Design review of a minibinder against an ESAT-6-like protein

The target was an ESAT-6-like protein from Actinomycetes.

Target sequence: MATYHIVSEDIQESASWLQQNMQTLLDGMTQAKSKIDTLIQGGYNTPGAQQQFGPYFEEYKGSVDQTLHGMEGISQYLTQVSDAFSETDTQTAASLSR

Starting sequence of the 75-residue binder: NRARRILRQARAKTVAIVRRLRRGQRSNRALADRLARDGGWPPVARQLQLAAGYIQQAIDTQERLIEVLDRMLAQ

Co-folded model of the target and the binder:
């Protein structure tokens, strides 16, 4: 009760972290794919590289899409809760937590 | 050589992402525990535990990439 502003800040920080790290994860995987594809096209052509990376990336795309969608939904929900506290309406915040 | 240097750089970036994800996962779980203890925030606490679950899936994916990179570097 006396810590509502601290809890609201922590909740917004969590929402912002989720959003930021969704982008970081996507960027990192896109860069890794681009670099490895370039190596394979340039002649780094071991059986391990071709056999391991191709199937990994196909499985990755499906899993990452589901993960990013889930994290985005949670981030949006946490932002709504944090916004309700910023309005200093305790009834509004209690309504969202239902 | 250049190919191995690029693979090591990709690996280092992936490890840094895993470390960041683990820190965030711990923070989300700690907040969920605080909100569950305070008694007024069960739906928010549940969402934070779900977020920790999705973070774990991301960690697992990144750790598999590290394994692939390690196999490529071993050749």

Every structure and outcome here was predicted by a model, and none was measured in a laboratory.

Trial 1 made the changes V44H and Q57N in the binder's second helix. Once they were in the sequence, predicted affinity was lower. Val44 had rested against the target's Ile11, Tyr77 and Val81, and Gln57 had hydrogen-bonded to target Thr67. The model could not place the variant reliably, so there were no new contacts to compare. A polar histidine may have suited that hydrophobic patch poorly, and the shorter asparagine may have fallen short of the threonine, but the effects could not be separated. The starting design remained the parent sequence.

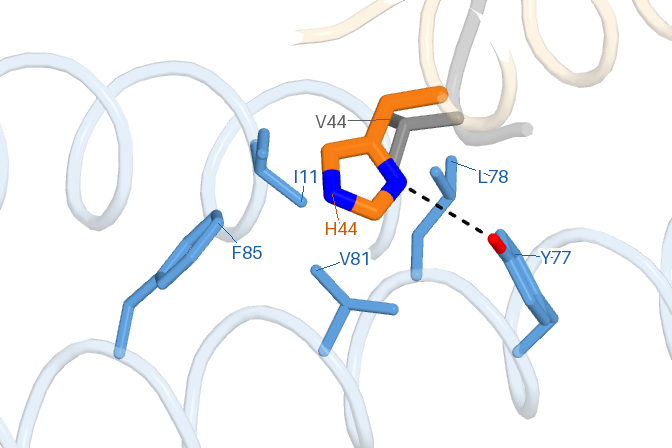
V44H beside target Ile11, Tyr77, Val81 and Phe85, with the old side chain in gray, the new one in orange and target residues in blue. In every panel, a dashed line is a polar contact in that particular model; only those that persist from model to model count as bonds in the text.

Trial 2 paired L7A in the first helix with Q62R in the second. Judged against the parent sequence, the variant's modelled hold on the target was looser. Binder Leu7 had lain against target Leu39 and Tyr44, and binder Gln62 against target Leu25. No dependable arrangement of the complex emerged. Trimming a hydrophobic side chain or putting a charge beside a leucine could each have been responsible, and neither change was kept.

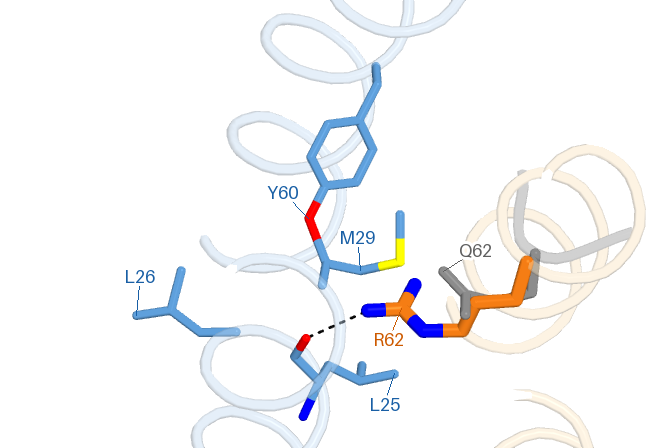
Q62R with target Leu25, Leu26, Met29 and Tyr60.

Trial 3 introduced L35E in the first helix and L69P in the second. This binder was predicted to bind the target more loosely. Its Leu35 had touched target Val7, and its Leu69 target Ile36; without them, the model was unsure where the binder sat. Glutamate is a poor partner for valine, and proline lacks the backbone hydrogen that a helix uses for bonding, so either was a plausible cause. Both were dropped.

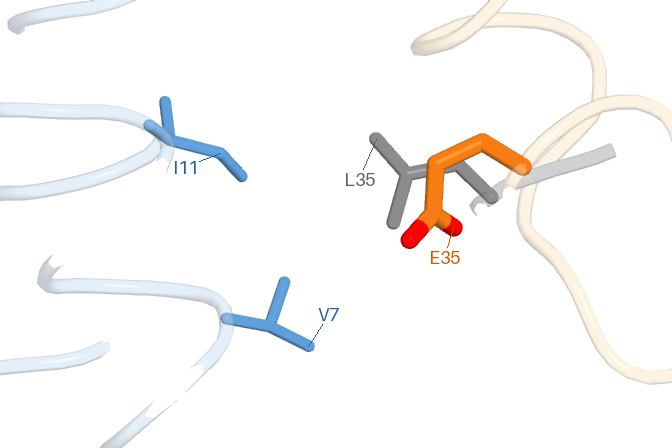
L35E, with the variant laid onto the earlier design's pose, beside target Val7 and Ile11.

Trial 4 combined Q25N in the first helix with P43G near the start of the second. For this pair, the model expected binding to hold. Binder Gln25 had no consistent partner, and asparagine only grazed target Trp17. Binder Pro43 had brushed target Tyr77, whereas glycine formed a hydrogen bond between its backbone and that of target Ser97, which binder Val44 now also touched. Binder Lys13 no longer sat near the like charge of target Lys35, but binder Gln57 lost its bond to target Thr67. The gains and losses may have cancelled, and the parent sequence stayed.

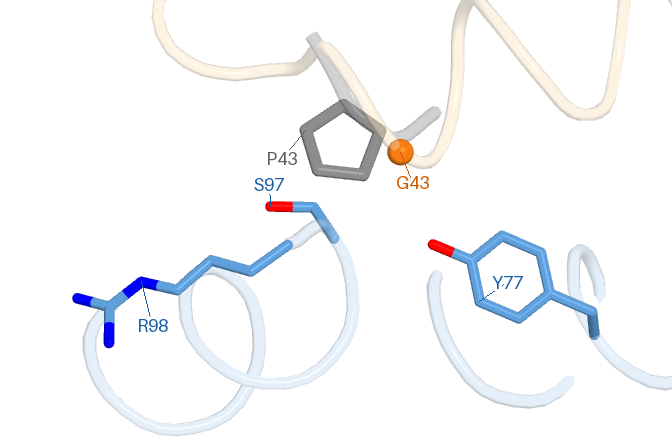
P43G with target Tyr77, Ser97 and Arg98.

Trial 5 made the single change A10L in the first helix. My read of the prediction was a gain in affinity. Alanine had made no lasting contact, while leucine reached the target's Ala32 and Lys35. Binder Leu21 also picked up target Asn21, and binder Ala58 picked up target Leu25. The close approach of the lysines and the hydrogen bond from binder Gln57 both disappeared, as they had in trial 4 without net effect. The likelier explanation was therefore that leucine filled empty space against a methyl group and the hydrocarbon stem of a lysine. A10L entered the parent sequence.

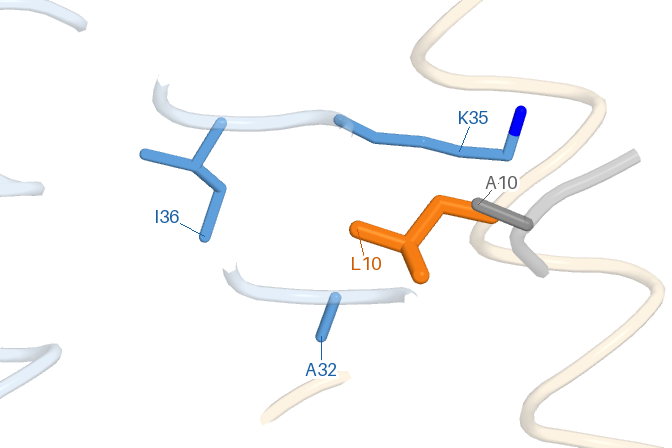
A10L with target Ala32, Lys35 and Ile36.

Trial 6 tested R23W in the first helix and A51M in the second. Predicted binding went down. Binder Arg23 had leaned on target Trp17, and tryptophan found no regular contact in its place. Binder Met51 met the same target residues as alanine had, Leu18 and Ile74, while binder Val44 lost target Ile11 and binder Met72 lost target Phe53. Methionine may have wedged apart an already close fit, although the loss at position 23 could also have mattered. Neither change was retained.

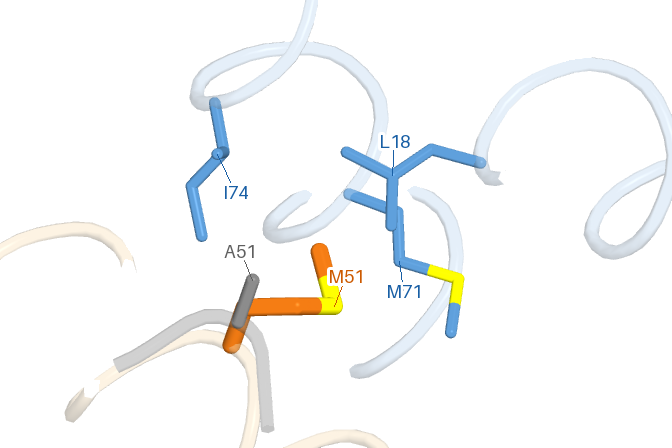
A51M with target Leu18, Met71 and Ile74.

Trial 7 placed A58S in the middle of the second helix. With it in the sequence, computed affinity was essentially unchanged. Serine sat against target Leu25 as alanine had, suggesting room for a small hydroxyl group. Binder Leu10 traded target Lys35 for Ile36, and binder Gln57 bonded to target Gln66, while the binder's Leu21 and Met72 let go of target Asn21 and Phe53, respectively. The parent sequence kept its alanine.

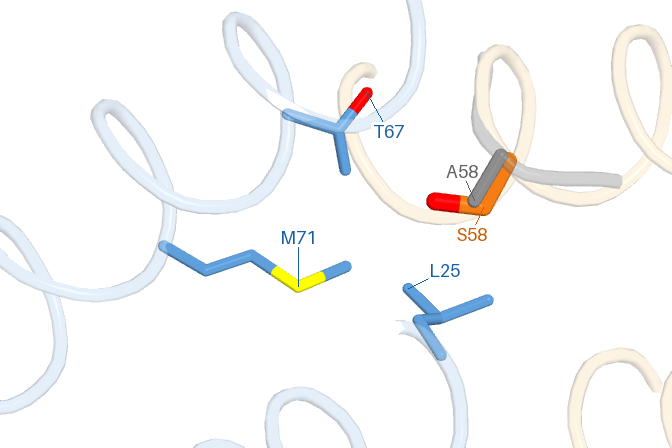
A58S with target Leu25, Thr67 and Met71.

Trial 8 made A3Y and K13A, both in the first helix. Against the parent sequence, the predicted hold was neither firmer nor looser. Binder Ala3 had touched target Tyr44, and tyrosine settled on target Leu39 instead. Shortening binder Lys13 left only a faint contact with target Gln31. Further along, binder Ser27 gained target Trp17 and binder Pro43 lost target Ser97. The larger ring appeared to exchange partners without adding much, and the pair was set aside.

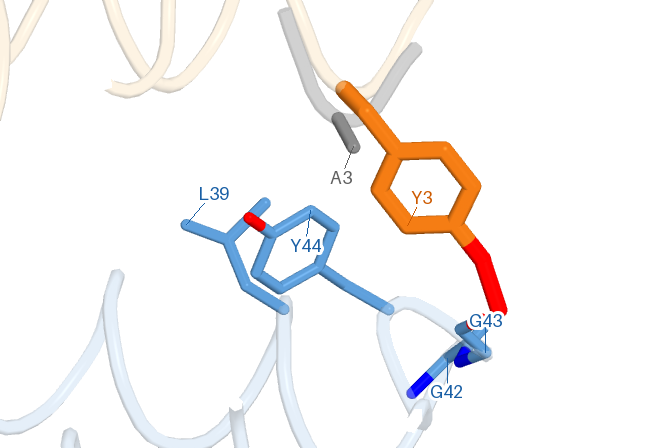
A3Y with target Leu39, Gly42, Gly43 and Tyr44.

Trial 9 tried R23M in the first helix. This binder was modelled as binding much like the parent sequence. Methionine lay against target Trp17 as arginine had, and no other contact moved. That suggested a long, flexible side chain could serve here with or without a charge, whereas the rigid tryptophan of trial 6 had not maintained the contact. Arginine stayed.

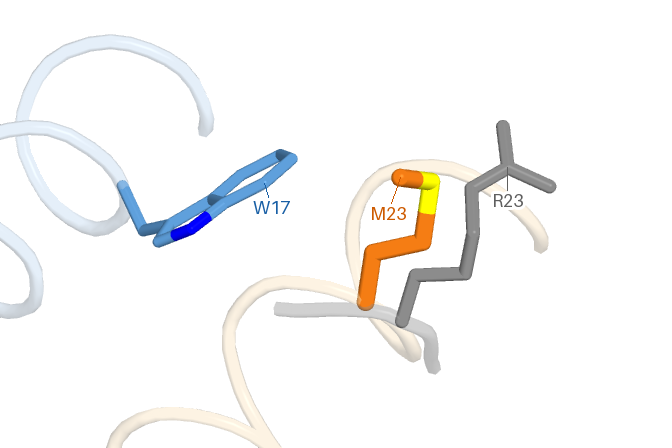
R23M with target Trp17.

Trial 10 brought together S27R in the first helix and I55N in the second. The model expected binding to rise. Binder Ser27 had lacked a stable partner, but arginine lay along target Trp17 and Glu13 and formed a salt bridge with the glutamate. Such a site plausibly suits arginine, whose stem can cover a ring while its tip pairs with an acid. Binder Ile55 had contacted target Leu18; asparagine instead hydrogen-bonded to target Asn21 and touched target Met71. The predicted gain came although binder Leu31 lost target Ile11, and the binder's Trp41 and Pro43 lost target Ser97. Neither change could be credited alone, and both joined the parent sequence.

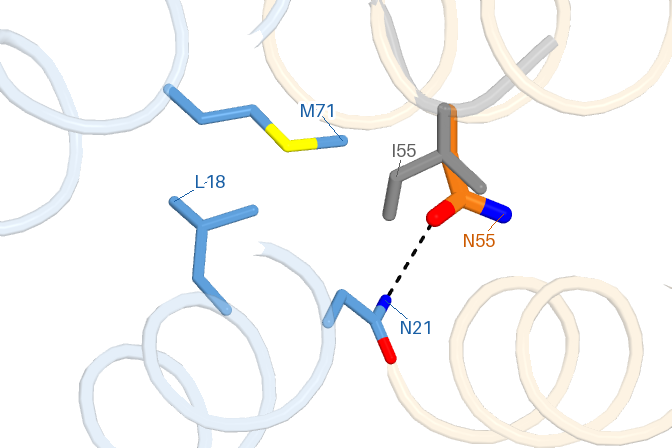
I55N with target Leu18, Asn21 and Met71.

Trial 11 altered the new asparagine with N55D. I read the prediction as no real difference. Aspartate gave up the hydrogen bond and only skimmed the target's Leu18, Asn21 and Met71. Binder Leu31 regained target Ile11 and binder Gln57 bonded to target Gln66, while binder Tyr54 lost target Met71. The hydrogen bond from position 55 thus seemed dispensable, or at least replaceable by contacts elsewhere. Asparagine was retained.

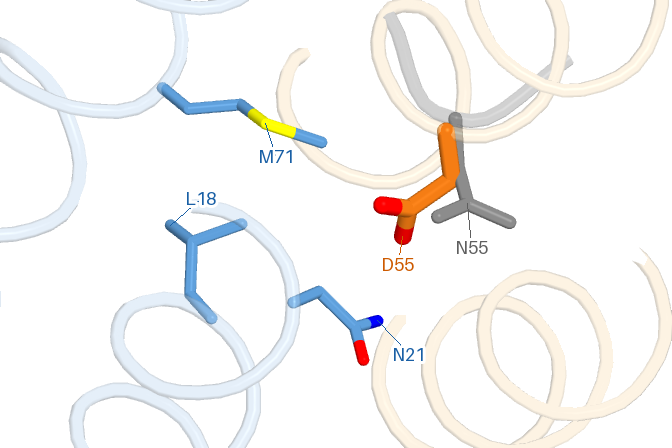
N55D with target Leu18, Asn21 and Met71.

Trial 12 made R2L near the binder's amino terminus and R64I in its second helix. Computed binding stayed put. Arg2 had only brushed target Thr38, and leucine had no persistent contact. Isoleucine rested more fully on target Tyr56 than Arg64 had. The binder also shifted, so that its Arg20 and Asn55 lost hydrogen bonds to target Thr24 and Asn21, and its Leu35 left target Val7. Any benefit at the tyrosine may have been offset by those losses. The parent sequence was left alone.

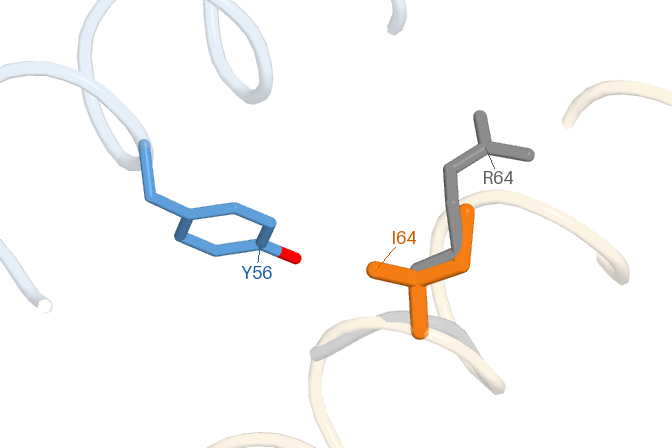
R64I with target Tyr56.

Trial 13 made V44A near the start of the second helix. Once it was in the sequence, predicted affinity was lower. Valine had fitted against target Ile11, whereas alanine scarcely reached that residue or target Tyr77. Binder Asn55 lost its bond to target Asn21, and a new salt bridge between binder Arg64 and target Glu59 did not make up the difference. In keeping with trial 1, the position appeared to need a nonpolar side chain large enough to fill the patch. Valine stayed.

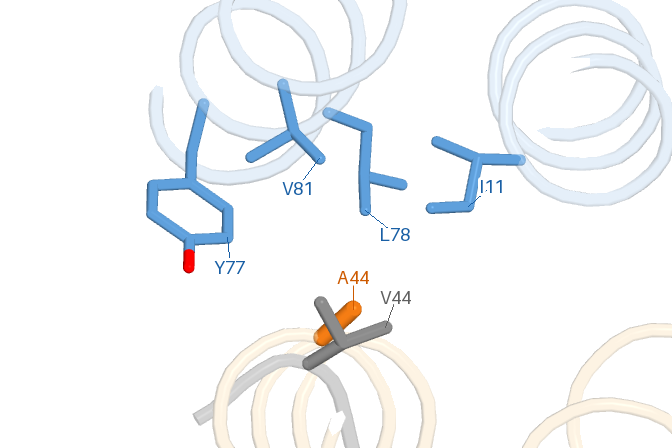
V44A with target Ile11, Tyr77, Leu78 and Val81.

Trial 14 put R64W in the second helix. Judged against the parent sequence, the variant's modelled grip was looser. Tryptophan lay on target Tyr56 and Tyr60, where arginine had merely grazed the former, and binder Thr61 gained a hydrogen bond to target Ser63. However, binder Leu65 lost both its packing and its backbone hydrogen bond with target Tyr56, and binder Met72 lost target Tyr44. Since isoleucine had been tolerated in trial 12, the likely trouble was a ring bulky enough to displace its neighbor. The change was discarded.

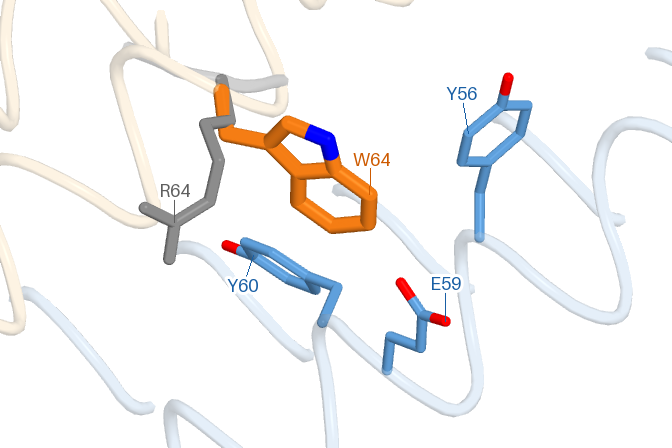
R64W with target Tyr56, Glu59 and Tyr60.

Trial 15 tested Q47D, also in the second helix. This binder was predicted to bind far more loosely. Aspartate contacted target Tyr77 just as glutamine had, so the contacts did not explain the drop. One possibility was the cost of stripping water from a short, charged side chain beside a largely hydrophobic surface. Glutamine was kept.

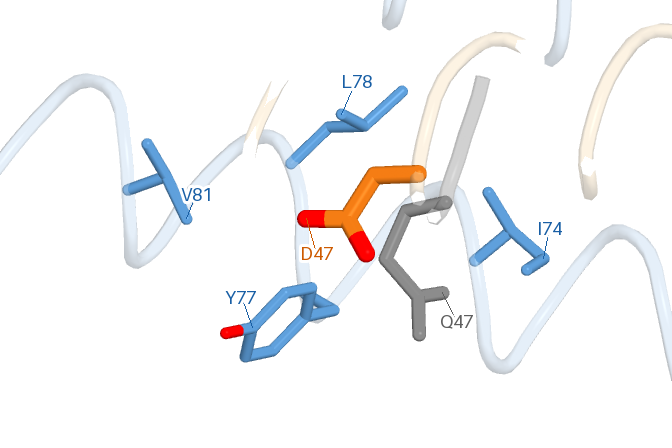
Q47D with target Ile74, Tyr77, Leu78 and Val81.

Trial 16 made Q25A in the first helix. For this change, the model expected binding to rise. Neither glutamine nor alanine engaged the target consistently, leaving no explanation in the contacts. Alanine strongly favors helices and may have steadied the binder itself, which would fit the lack of gain with asparagine, a weaker helix former, in trial 4. Q25A was carried into the parent sequence.

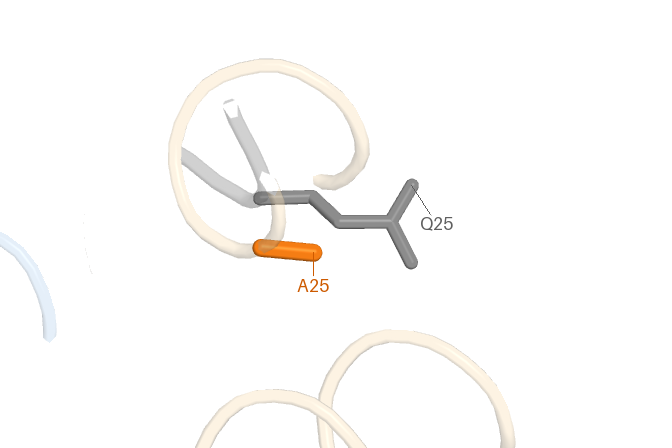
Q25A, with no target residue close enough to be drawn.

Trial 17 combined K13E and N28F in the first helix. My read was a predicted gain in affinity. Binder Lys13 had rested on target Gln31, and glutamate instead formed a salt bridge with target Lys35, where the starting design had presented a like charge. Binder Asn28 had hydrogen-bonded to target Ser14; phenylalanine gave up that bond and spread across the target's Ser14, Trp17 and Leu18. Better charge pairing and broader hydrophobic coverage were both plausible contributors, but neither was isolated. Both changes went into the parent sequence.

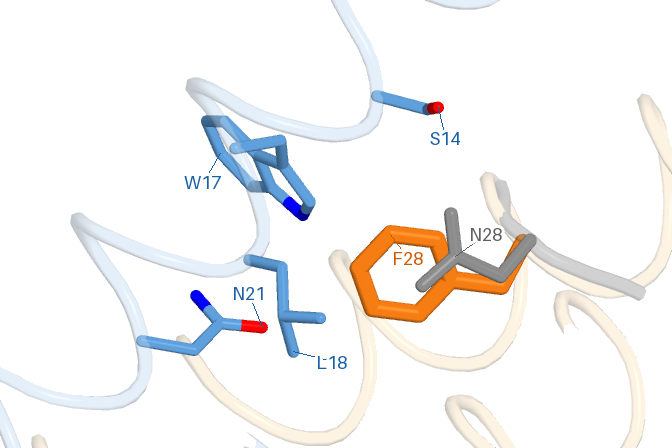
N28F with target Ser14, Trp17, Leu18 and Asn21.

Trial 18 introduced L50V and V68Y in the second helix. Predicted binding stayed about where it was. Valine at binder position 50 met target Ile74 more fully than leucine had. Tyrosine at position 68 kept the contact with target Tyr56 and added target Phe53, but binder Ala51 lost target Leu18. That loss may have balanced the additions, and neither change was adopted.

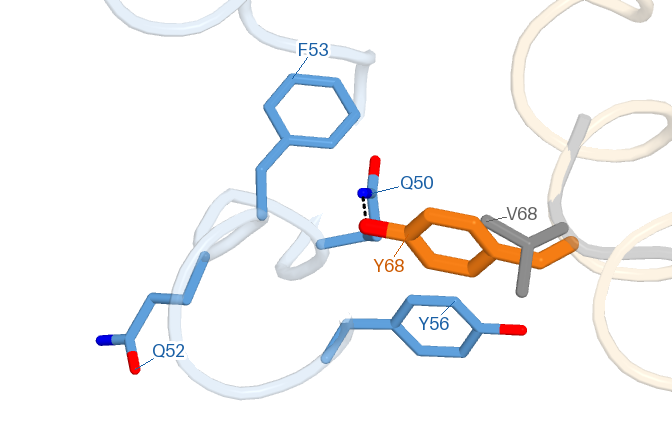
V68Y with target Gln50, Gln52, Phe53 and Tyr56.

Trial 19 made L65F in the second helix. With it in the sequence, expected affinity was about the same. Phenylalanine preserved leucine's contacts with target Tyr56 and Tyr60, including the backbone hydrogen bond to the former, and extended to target Ala32 and Ile36. Binder Val44 meanwhile lost target Val81. The site seemed to have room for a ring but to be adequately served by leucine, which stayed.

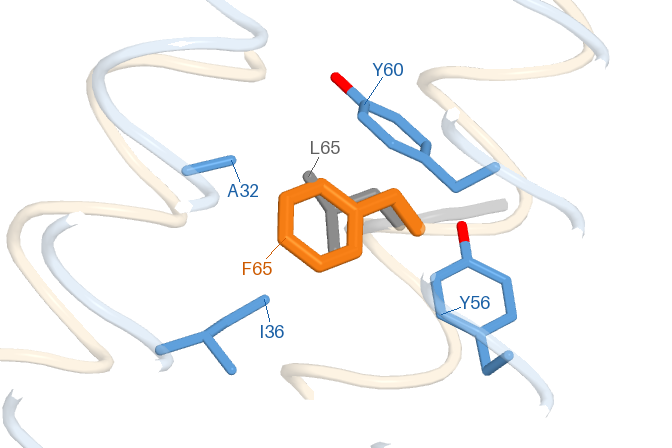
L65F with target Ala32, Ile36, Tyr56 and Tyr60.

The best design overall was the one from trial 17, carrying A10L, K13E, Q25A, S27R, N28F and I55N. It was predicted to bind far better than the starting design, and its interface was modelled with confidence.

Final sequence: NRARRILRQLRAETVAIVRRLRRGARRFRALADRLARDGGWPPVARQLQLAAGYNQQAIDTQERLIEVLDRMLAQ

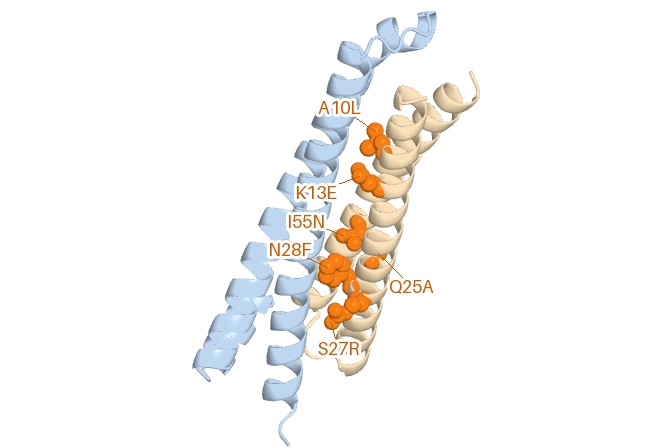
The whole final complex, with the target in pale blue, the binder in pale orange and the side chains that differ from the start as orange spheres.

The predictions favored a long, mostly hydrophobic binder face with complementary charges alongside it. On the first helix, that meant leucine at position 10 against target Ala32 and Lys35, and helix-forming alanine at position 25, outside the interface. They also favored glutamate at 13 opposite target Lys35, arginine at 27 by target Glu13 and Trp17, and phenylalanine at 28 over target Trp17 and Leu18, although each arrived as part of a pair. Binder Arg34 paired with target Asp10, and binder Trp41 covered target Tyr4, Val7 and Phe85, but neither was varied.

On the second helix, the predictions favored valine at 44 against target Ile11, Tyr77 and Val81, uncharged glutamine at 47 beside target Tyr77, and possibly a small residue at 51. Leucine and phenylalanine served alike at 65, as did asparagine and aspartate at 55. The changes to avoid were aspartate at 47 above all, then alanine at 44 and tryptophan at 64. Evidence from paired changes also counselled against a proline within the helix or new charges facing hydrophobic target residues. Added bulk seemed most useful where it reached uncovered target surface, while larger aromatic residues around the already contacted target Tyr56 brought no predicted gain.